Student: Here is the target, a Cro/Cl family transcriptional regulator from an Actinomycetota bacterium: MNLAACVNGARRDESVARLRRALAIRAMAANGMSQQAIARELGVSQPAVSQALAASARVSGLDLELVLEAVSPVLKVVAEQRGFSDLAVFGSVARGEAGPESDVDLIVRPPSDAQIADMVSLAQIFSEIVGRHVDVISYGALKEGVDDDIRSEMVRL

And here is the starting design, a 63-residue minibinder: MSKKERRKLQHKLNFLKLVFERDVAEAGEPSGATAAALRAFLASADFELDPEDEAFLRERGII

Predicted structure:
Amino acid sequence: MNLAACVNGARRDESVARLRRALAIRAMAANGMSQQAIARELGVSQPAVSQALAASARVSGLDLELVLEAVSPVLKVVAEQRGFSDLAVFGSVARGEAGPESDVDLIVRPPSDAQIADMVSLAQIFSEIVGRHVDVISYGALKEGVDDDIRSEMVRL
Amino acid sequence: MSKKERRKLQHKLNFLKLVFERDVAEAGEPSGATAAALRAFLASADFELDPEDEAFLRERGII
């Protein structure tokens, strides 16, 4: 590690933090909050909220690893608020093989009373927040011997 | 259909089967919503059932 690498690392951290703020605001909107309500809750102006949402619209053109680093804590909060736990990524993202058009594959532990509609709703809100297609499966849907690859490659968020 | 798409559909079916069995274990019968969701999945998803899944569904009156 040299000093230039430290500067570049700090620049990357700043980018992640800005993106996370924008994606967290996008999550609040995806949960049904008006921009006015978001502004009141955060103690900021409504134009600041609008600017953050406009900035988050460019997420589909960003490096997916950067997006996922920024959004992971946001997705965990959204999942937890809906009773889901143990959120992890698998598939091409987890293997470091994701391309520009790759889906994001997530696995989650649903609450004991979950229905298929709850899984569909979670995948939908995640897709809105991330800005690309997100698939969500349950740990309970995995079959030993068939899905061992998923268990071995998944990365907890 | 691709192998990846088939696998995703298989995971969805696995989850629906678990919910079906959970409802039976807890209430003594499946919920109407769970049975309807399972039938809707089968009507919309054009993928081949393996023999184990077909047997499961036939034994429970879904197909």

How does it sit?

Tutor: Mainly on its first helix. The binder's Lys4, Arg7 and Lys8 form salt bridges with target aspartates. Its His11, Phe15 and Leu16 lie against a largely nonpolar surface including the target's Ile116, Met119, Ile137 and Ala141, and its Arg22 hydrogen-bonds to a target loop. All structures and outcomes here are computed, not measured. Each round's swaps go into the best design so far, the reference.

Student: The first swap is Arg7→Lys. The arginine pairs with the target's Asp147 and Asp149 and rests on Ile150. Would the variant be expected to bind less well?

Tutor: Yes, weaker binding is predicted, so the starting design remains the reference. Lysine keeps both salt bridges but leaves Ile150. Charge alone apparently doesn't determine how well a residue suits this spot.

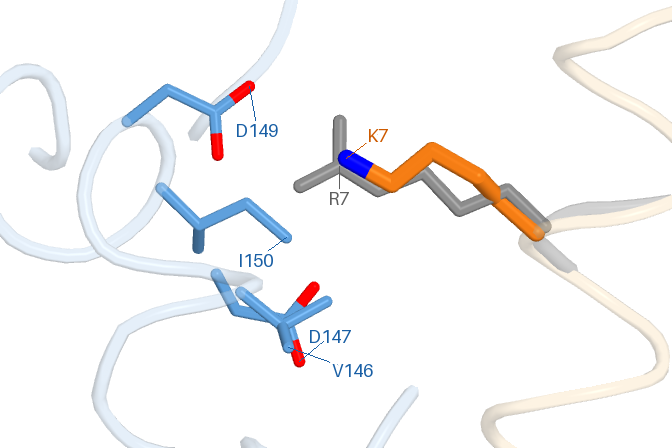
Arg7→Lys beside the target's Asp147, Asp149 and Ile150, with the old side chain gray, the new one orange and target residues blue. Dashes in these pictures mark polar contacts in a single prediction; the description keeps to bonds found in a majority of the models.

Student: The binder's Leu16 sits against the target's Ile116. Is Leu16→Met an upgrade?

Tutor: Yes, a predicted upgrade, and it becomes the reference. Methionine keeps that contact, and the binder's Val19 now reaches Ile116 too, while Phe15 and Thr34 let go of the target's Gln115. The flexible, unbranched side chain may help the helix settle around Ile116.

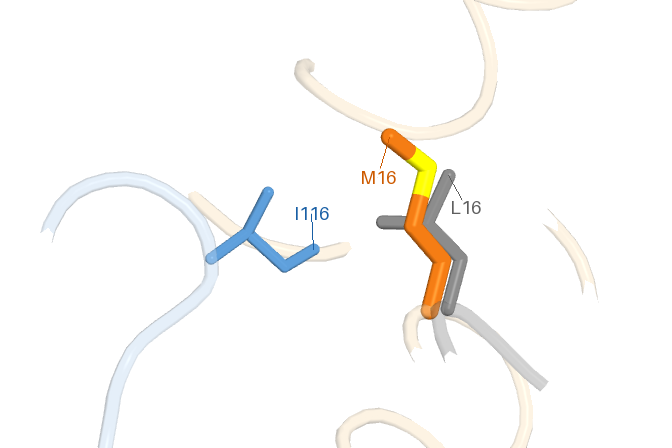
Leu16→Met next to the target's Ile116.

Student: Next is Arg7→Lys/Leu18→Asp. Arg7 now also hydrogen-bonds to the target's Val146 backbone, and Leu18 lies on Gly140. Would this hurt the binder's predicted grip?

Tutor: Yes, it is expected to weaken binding. Lys7 retains only the salt bridges, and Asp18 hardly reaches Gly140. The lysine was unfavorable by itself, so the aspartate need not be responsible.

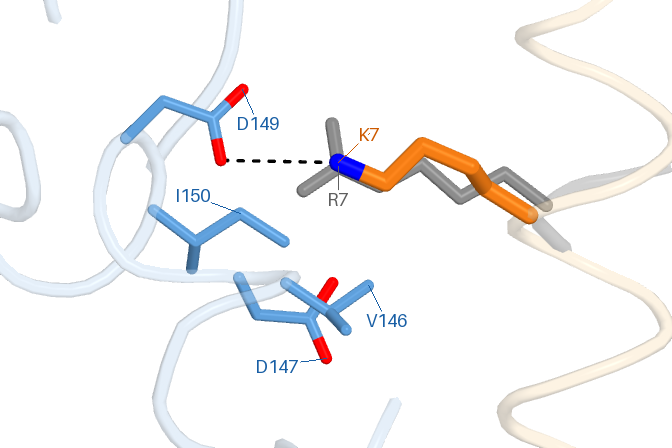
Arg7→Lys with the target's Val146, Asp147, Asp149 and Ile150.

Student: Consider Arg7→His/Val19→Leu/Thr34→Gln. Arg7 has those same partners, Val19 touches the target's Ile116, and Thr34 grazes Gln115 and Ile116. Does this outperform the reference?

Tutor: No, it underperforms by a wide margin in the predictions. His7 has no lasting contact, though Leu19 touches Gln115 and Ile116, and Gln34 hydrogen-bonds to Gln115. New contacts don't guarantee a gain, and the three swaps can't be judged separately.

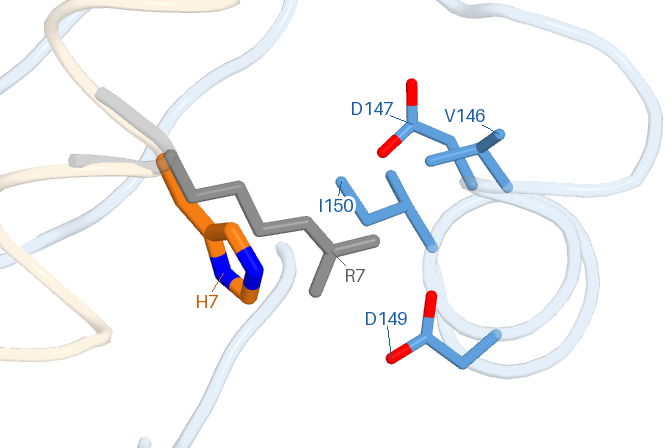
Arg7→His near the target's Val146, Asp147, Asp149 and Ile150.

Student: His11 lies against the target's Ile137, Ala141 and Asp147, hydrogen-bonding to the last, and Leu18 is still on Gly140. Is His11→Leu/Leu18→Gln expected to bring stronger binding?

Tutor: Yes, stronger binding is predicted, and both swaps carry forward. Leu11 nestles among Ile137, Ala141 and Leu142, while Gln18 hydrogen-bonds to the Gly140 backbone. The binder's Lys12 also gains a salt bridge to Asp135. Plausibly a nonpolar side chain suits that greasy pocket, but the two swaps share the credit.

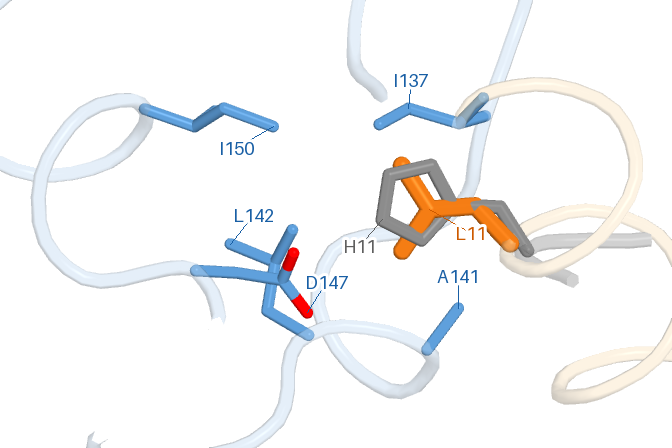
His11→Leu among the target's Ile137, Ala141, Leu142 and Asp147.

Student: Now Lys8→Glu/Asn14→Asp/Gln18→Ser. Lys8 pairs with the target's Asp103, Asp105 and Asp135, while Asn14 and Gln18 hydrogen-bond to the backbone at Ala141 and Gly140. Is this variant predicted to bind less well?

Tutor: Yes, much weaker binding is expected. Glu8 puts negative charge beside Asp105 and Asp135, and both backbone hydrogen bonds disappear, although Asp14 pairs with the target's Lys143. Repulsion is a likely contributor, but it isn't isolated.

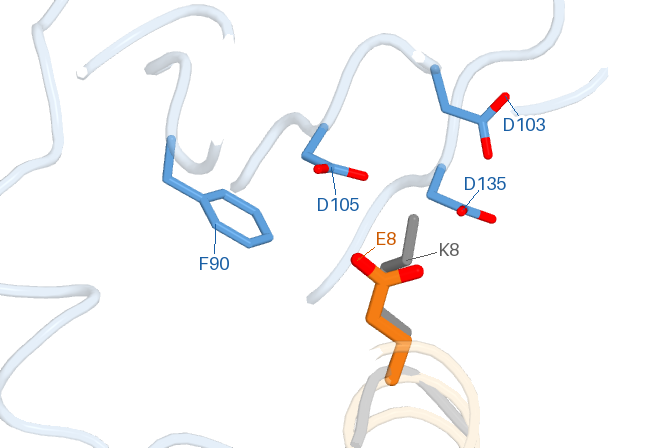
Lys8→Glu facing the target's Asp103, Asp105 and Asp135.

Student: Arg22 hydrogen-bonds to the target's backbone at Ser112 and Ala114 and leans on Asp113. Is Arg22→His an upgrade?

Tutor: No, it's a predicted downgrade. Histidine keeps only the bond to Ser112. Arginine's length and multiple hydrogen-bond donors probably let it span the loop as a short ring cannot.

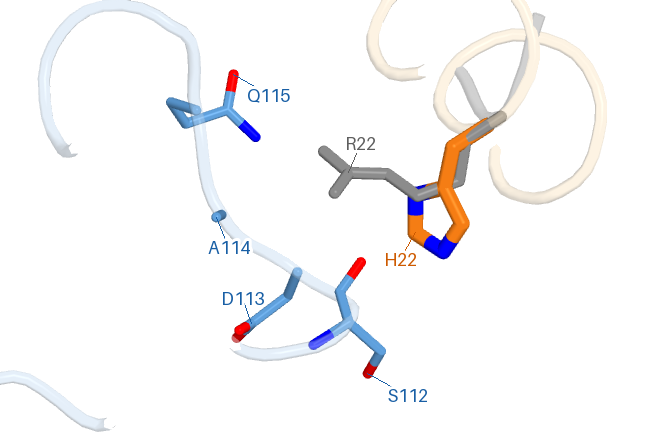
Arg22→His by the target's Ser112, Asp113 and Ala114.

Student: Glu59→Ala/Arg60→Asn changes two residues in the binder's third helix, neither in steady contact with the target. Would it hurt the modelled grip?

Tutor: No, predicted binding holds steady, and the reference stays. The replacements don't engage the target either, which presumably explains the indifference.

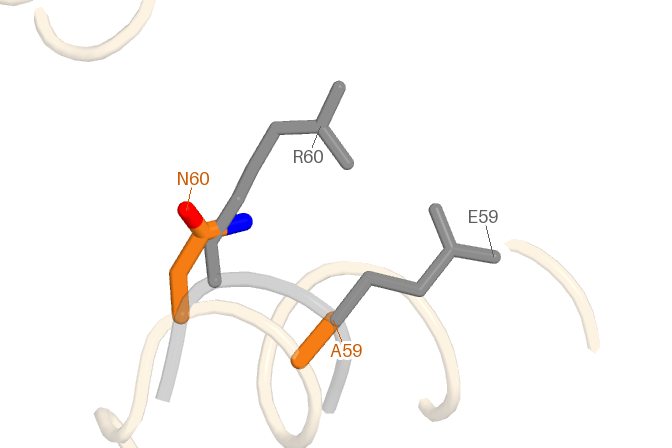
Glu59→Ala/Arg60→Asn, with no target residue close enough to draw.

Student: Next comes Leu11→Ile/Phe15→Tyr/Ala37→Pro. Leu11 occupies its pocket, Phe15 meets the target's Pro110, Met119 and Ser138, and Ala37, in the second helix, touches Ile116. Does this outperform the reference?

Tutor: No, it is predicted to underperform. All three keep their partners and Ile11 adds Asp147, though the binder's Lys8 loses Asp103. The contacts explain little. Altered branching, an added hydroxyl or a proline straining its helix could each contribute.

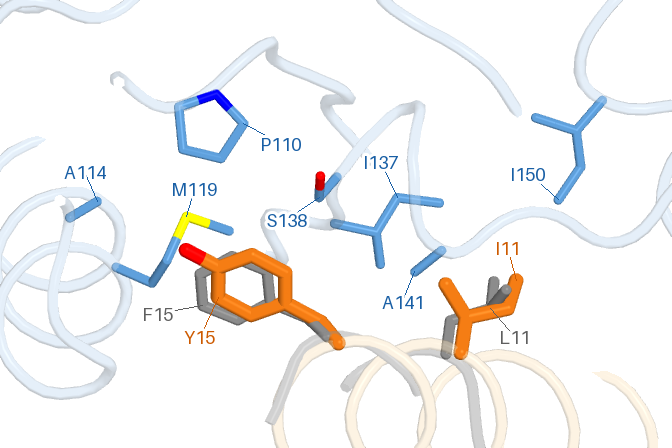
Phe15→Tyr/Leu11→Ile with the target's Pro110, Met119, Ile137, Ser138 and Ala141.

Student: Gln18 bonds to the target's Gly140 backbone, while Asp50 sits in a binder loop without a steady partner. Does Gln18→Asp/Asp50→Ser strengthen predicted binding?

Tutor: No, computed binding matches the reference, so neither is kept. Asp18 only brushes Gly140, Ser50 makes no lasting contact, and the binder's Phe15 picks up Ile116. The glutamine's hydrogen bond seems dispensable, hinting that Leu11 mattered more in their joint gain.

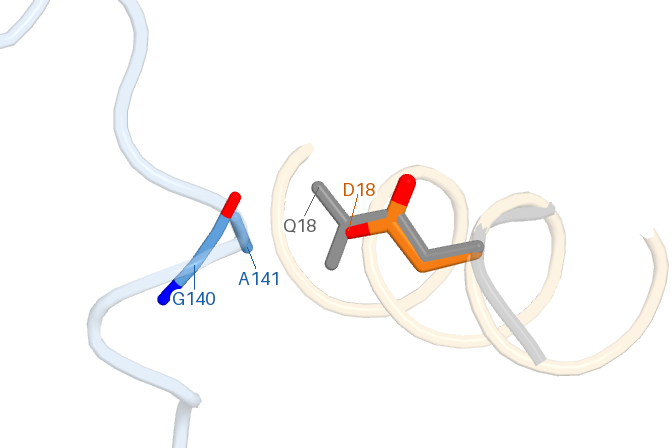
Gln18→Asp beside the target's Gly140 and Ala141.

Student: What about Leu11→His/Met16→Leu/Gly32→Pro? Leu11 touches the target's Ile137, Ala141 and Leu142, Met16 touches Ile116, and Gly32 has no steady contact. Would it be expected to bind less well?

Tutor: Yes, far weaker binding is predicted. His11 trades Leu142 for Asp147, Leu16 stays on Ile116, and Pro32 remains unengaged. The binder's Lys8 and Lys12 lose their salt bridges to Asp105 and Asp135, respectively. Reversing swaps from two favorable rounds probably costs something, and the proline may add to it.

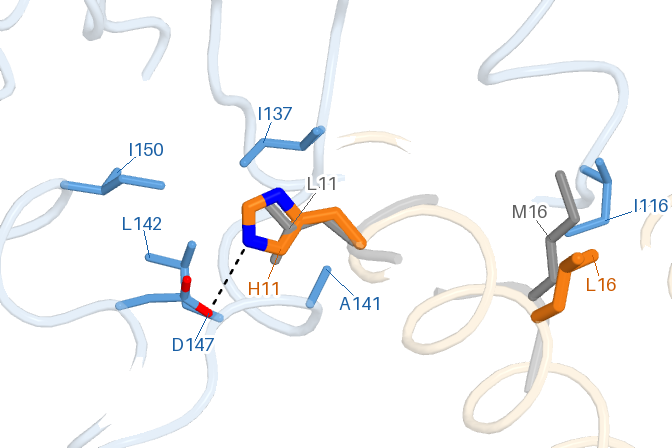
Leu11→His/Met16→Leu with the target's Ile116, Ile137, Ala141, Leu142 and Asp147.

Student: Back to Arg22, which spans the target loop from Ser112 to Ala114. Is Arg22→Gln an upgrade?

Tutor: No, the prediction is a downgrade. Glutamine makes no lasting contact there. Together with the histidine result, this suggests that being polar isn't enough, and that arginine's reach and perhaps its charge matter.

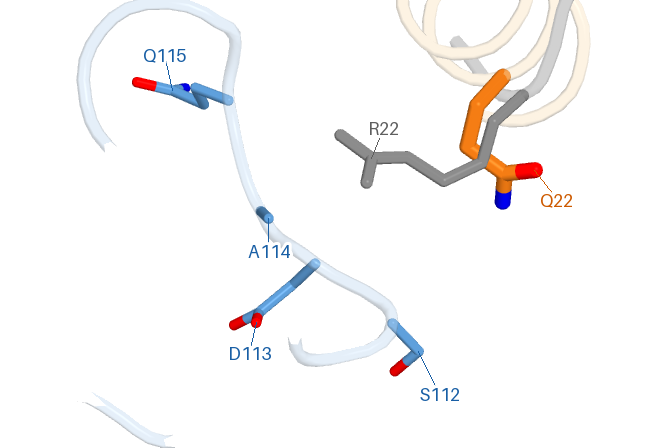
Arg22→Gln near the target's Ser112, Asp113 and Ala114.

Student: Leu11→Phe enlarges the residue lying among the target's Ile137, Ala141 and Leu142. Would that hurt the predicted grip?

Tutor: Yes, it is modelled to weaken binding. The ring keeps those partners and adds Asp147 and Ile150, but the binder's Lys8 no longer rests on Asp105, and Lys12 loses Asp135. The extra bulk may nudge the helix out of its preferred seat.

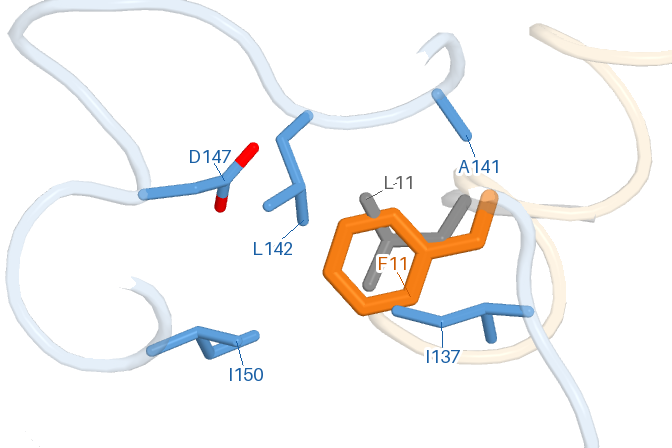
Leu11→Phe among the target's Ile137, Ala141, Leu142, Asp147 and Ile150.

Student: Then Phe15→Leu/Val19→Ala/Arg22→His. Phe15 meets the target's Pro110, Met119 and Ser138, Val19 meets Ile116, and Arg22 holds the loop. Does it outperform the reference?

Tutor: No, it is predicted to underperform badly. The binder can't be placed reliably, so there are no new contacts to read. His22 was already unfavorable alone, and shrinking two nonpolar side chains may compound that.

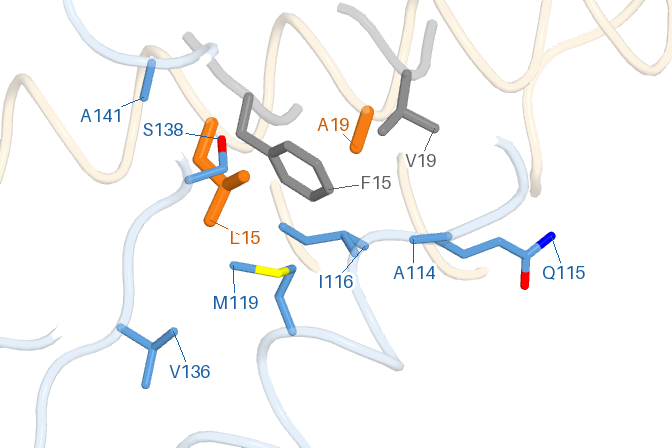
Phe15→Leu/Val19→Ala with the target's Ile116, Met119 and Ser138.

Student: In Phe20→Val/Ala37→Glu/Phe47→Leu, neither phenylalanine steadily touches the target, and Ala37 touches its Ile116. Is stronger binding predicted to result?

Tutor: Yes, stronger binding is computed, and all three enter the reference. Glu37 lies against both Ile116 and Ala117, presumably using the nonpolar part of its side chain. Val20 and Leu47 stay out of the interface but could alter how the binder's helices fit together, so Glu37 can't take sole credit.

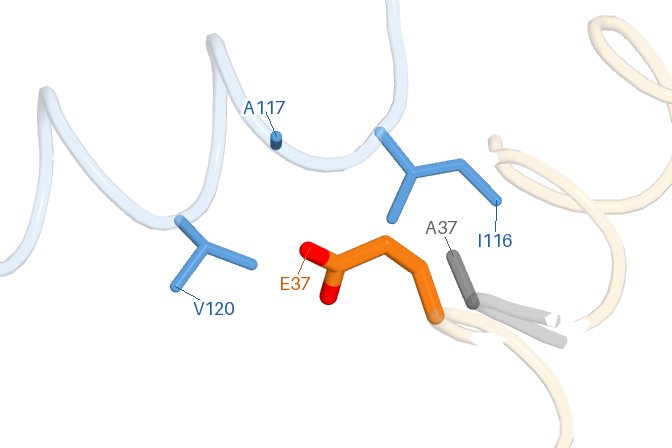
Ala37→Glu beside the target's Ile116, Ala117 and Val120.

Student: Now Lys8→Leu/Val19→Ile. Lys8 has its three target aspartates, and Val19 has Ile116. Is this variant expected to bind less well?

Tutor: No, comparable binding is predicted, and the reference is unchanged. Leu8 gives up the salt bridges but lies against the target's Phe90 and Asp135, while Ile19 stays on Ile116. Nonpolar contact may compensate, so positive charge at position 8 doesn't look essential.

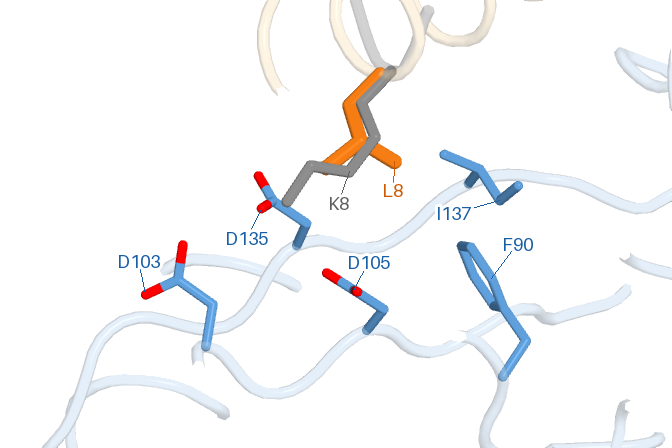
Lys8→Leu with the target's Phe90, Asp103, Asp105 and Asp135.

Student: Arg7→Ala/Lys8→Glu/Lys12→Leu replaces the residues pairing with the target's Asp147 and Asp149 on one side and Asp103, Asp105 and Asp135 on the other. Is it an upgrade?

Tutor: No, it's a large predicted downgrade, and no dependable binding arrangement emerges. Removing three positive charges while adding a negative one probably leaves the helix poorly matched to this acidic surface.

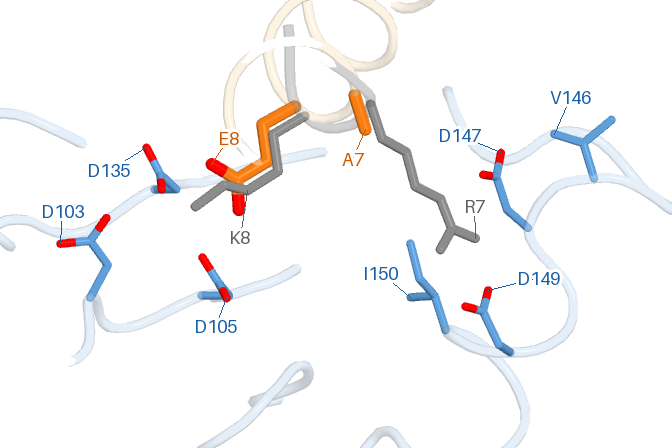
Lys8→Glu/Arg7→Ala with the target's Asp103, Asp105, Asp135, Asp147 and Asp149.

Student: Here is Arg7→His by itself. The arginine still engages the target's Val146, Asp147, Asp149 and Ile150. Would it hurt the modelled grip?

Tutor: No, predicted binding holds steady, though Arg7 stays in the reference. Histidine makes just a hydrogen bond to Asp147, and the binder's Lys8 loses Asp103. The contacts don't explain why this is tolerated when lysine, in an earlier design, was not. It also cautions against blaming His7 for that three-swap setback.

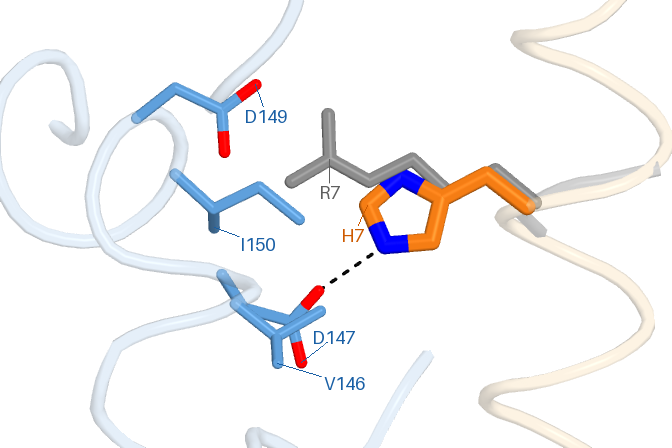
Arg7→His beside the target's Val146, Asp147, Asp149 and Ile150.

Student: With Lys8→Arg/Leu38→Tyr, the old lysine pairs with three target aspartates, and the leucine just skims Ile116. Does this outperform the reference?

Tutor: No, it is expected to underperform. Arg8 touches Phe90 and keeps only the Asp105 salt bridge, while Tyr38 still skims Ile116. Leucine lost all those bridges without a net cost, so arginine's shape or the bulkier tyrosine may be the problem.

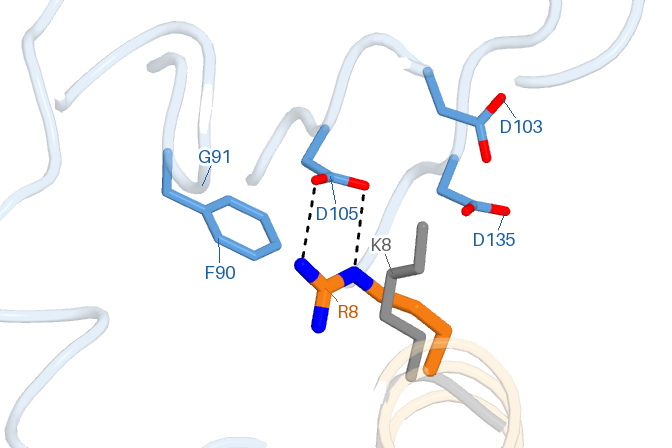
Lys8→Arg with the target's Phe90, Asp103, Asp105 and Asp135.

Student: Which design comes out best overall?

Tutor: The one carrying His11→Leu/Leu16→Met/Leu18→Gln/Phe20→Val/Ala37→Glu/Phe47→Leu. Its interface is confidently modelled, and it is predicted to bind far better than the start. Its sequence is: MSKKERRKLQLKLNFMKQVVERDVAEAGEPSGATAAELRAFLASADLELDPEDEAFLRERGII

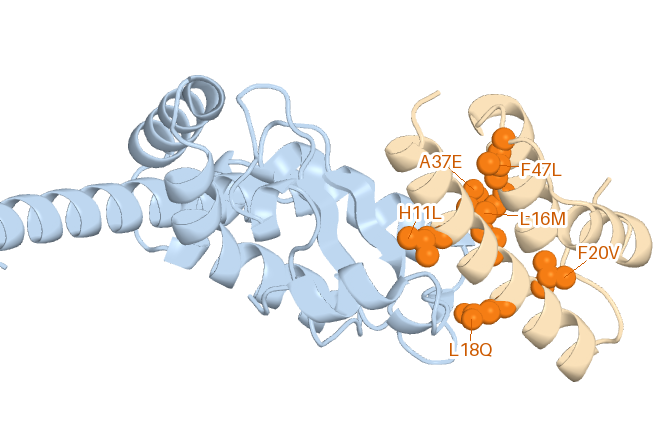
The final complex, with the target pale blue, the binder pale orange and side chains that differ from the start as orange spheres.

Student: So what does this target want from a binder?

Tutor: The predictions favor a helix with a nonpolar middle and basic residues on either side. On the binder, that means a medium-sized leucine at 11 for the target's Ile137, Ala141 and Leu142, and a flexible methionine at 16 for Ile116, supported by Val19. Phe15 sits against Pro110 and Met119, and Glu37 extends the contact to Ala117, though neither was tested alone.

Binder position 22 favors arginine, long enough to reach the target's backbone at Ser112 and Ala114. Arg7, Lys8 and Lys12 complement the target's aspartates, with some latitude: histidine is tolerated at 7, as is leucine at 8 alongside Ile19. Position 18 also seems forgiving.

The predictions argue against lysine at 7, a bulky ring at 11 and shorter side chains at 22. With less certainty, since these swaps came in groups, they also disfavor negative charge at 8, removing the basic cluster wholesale and shrinking the nonpolar residues at 15 and 19.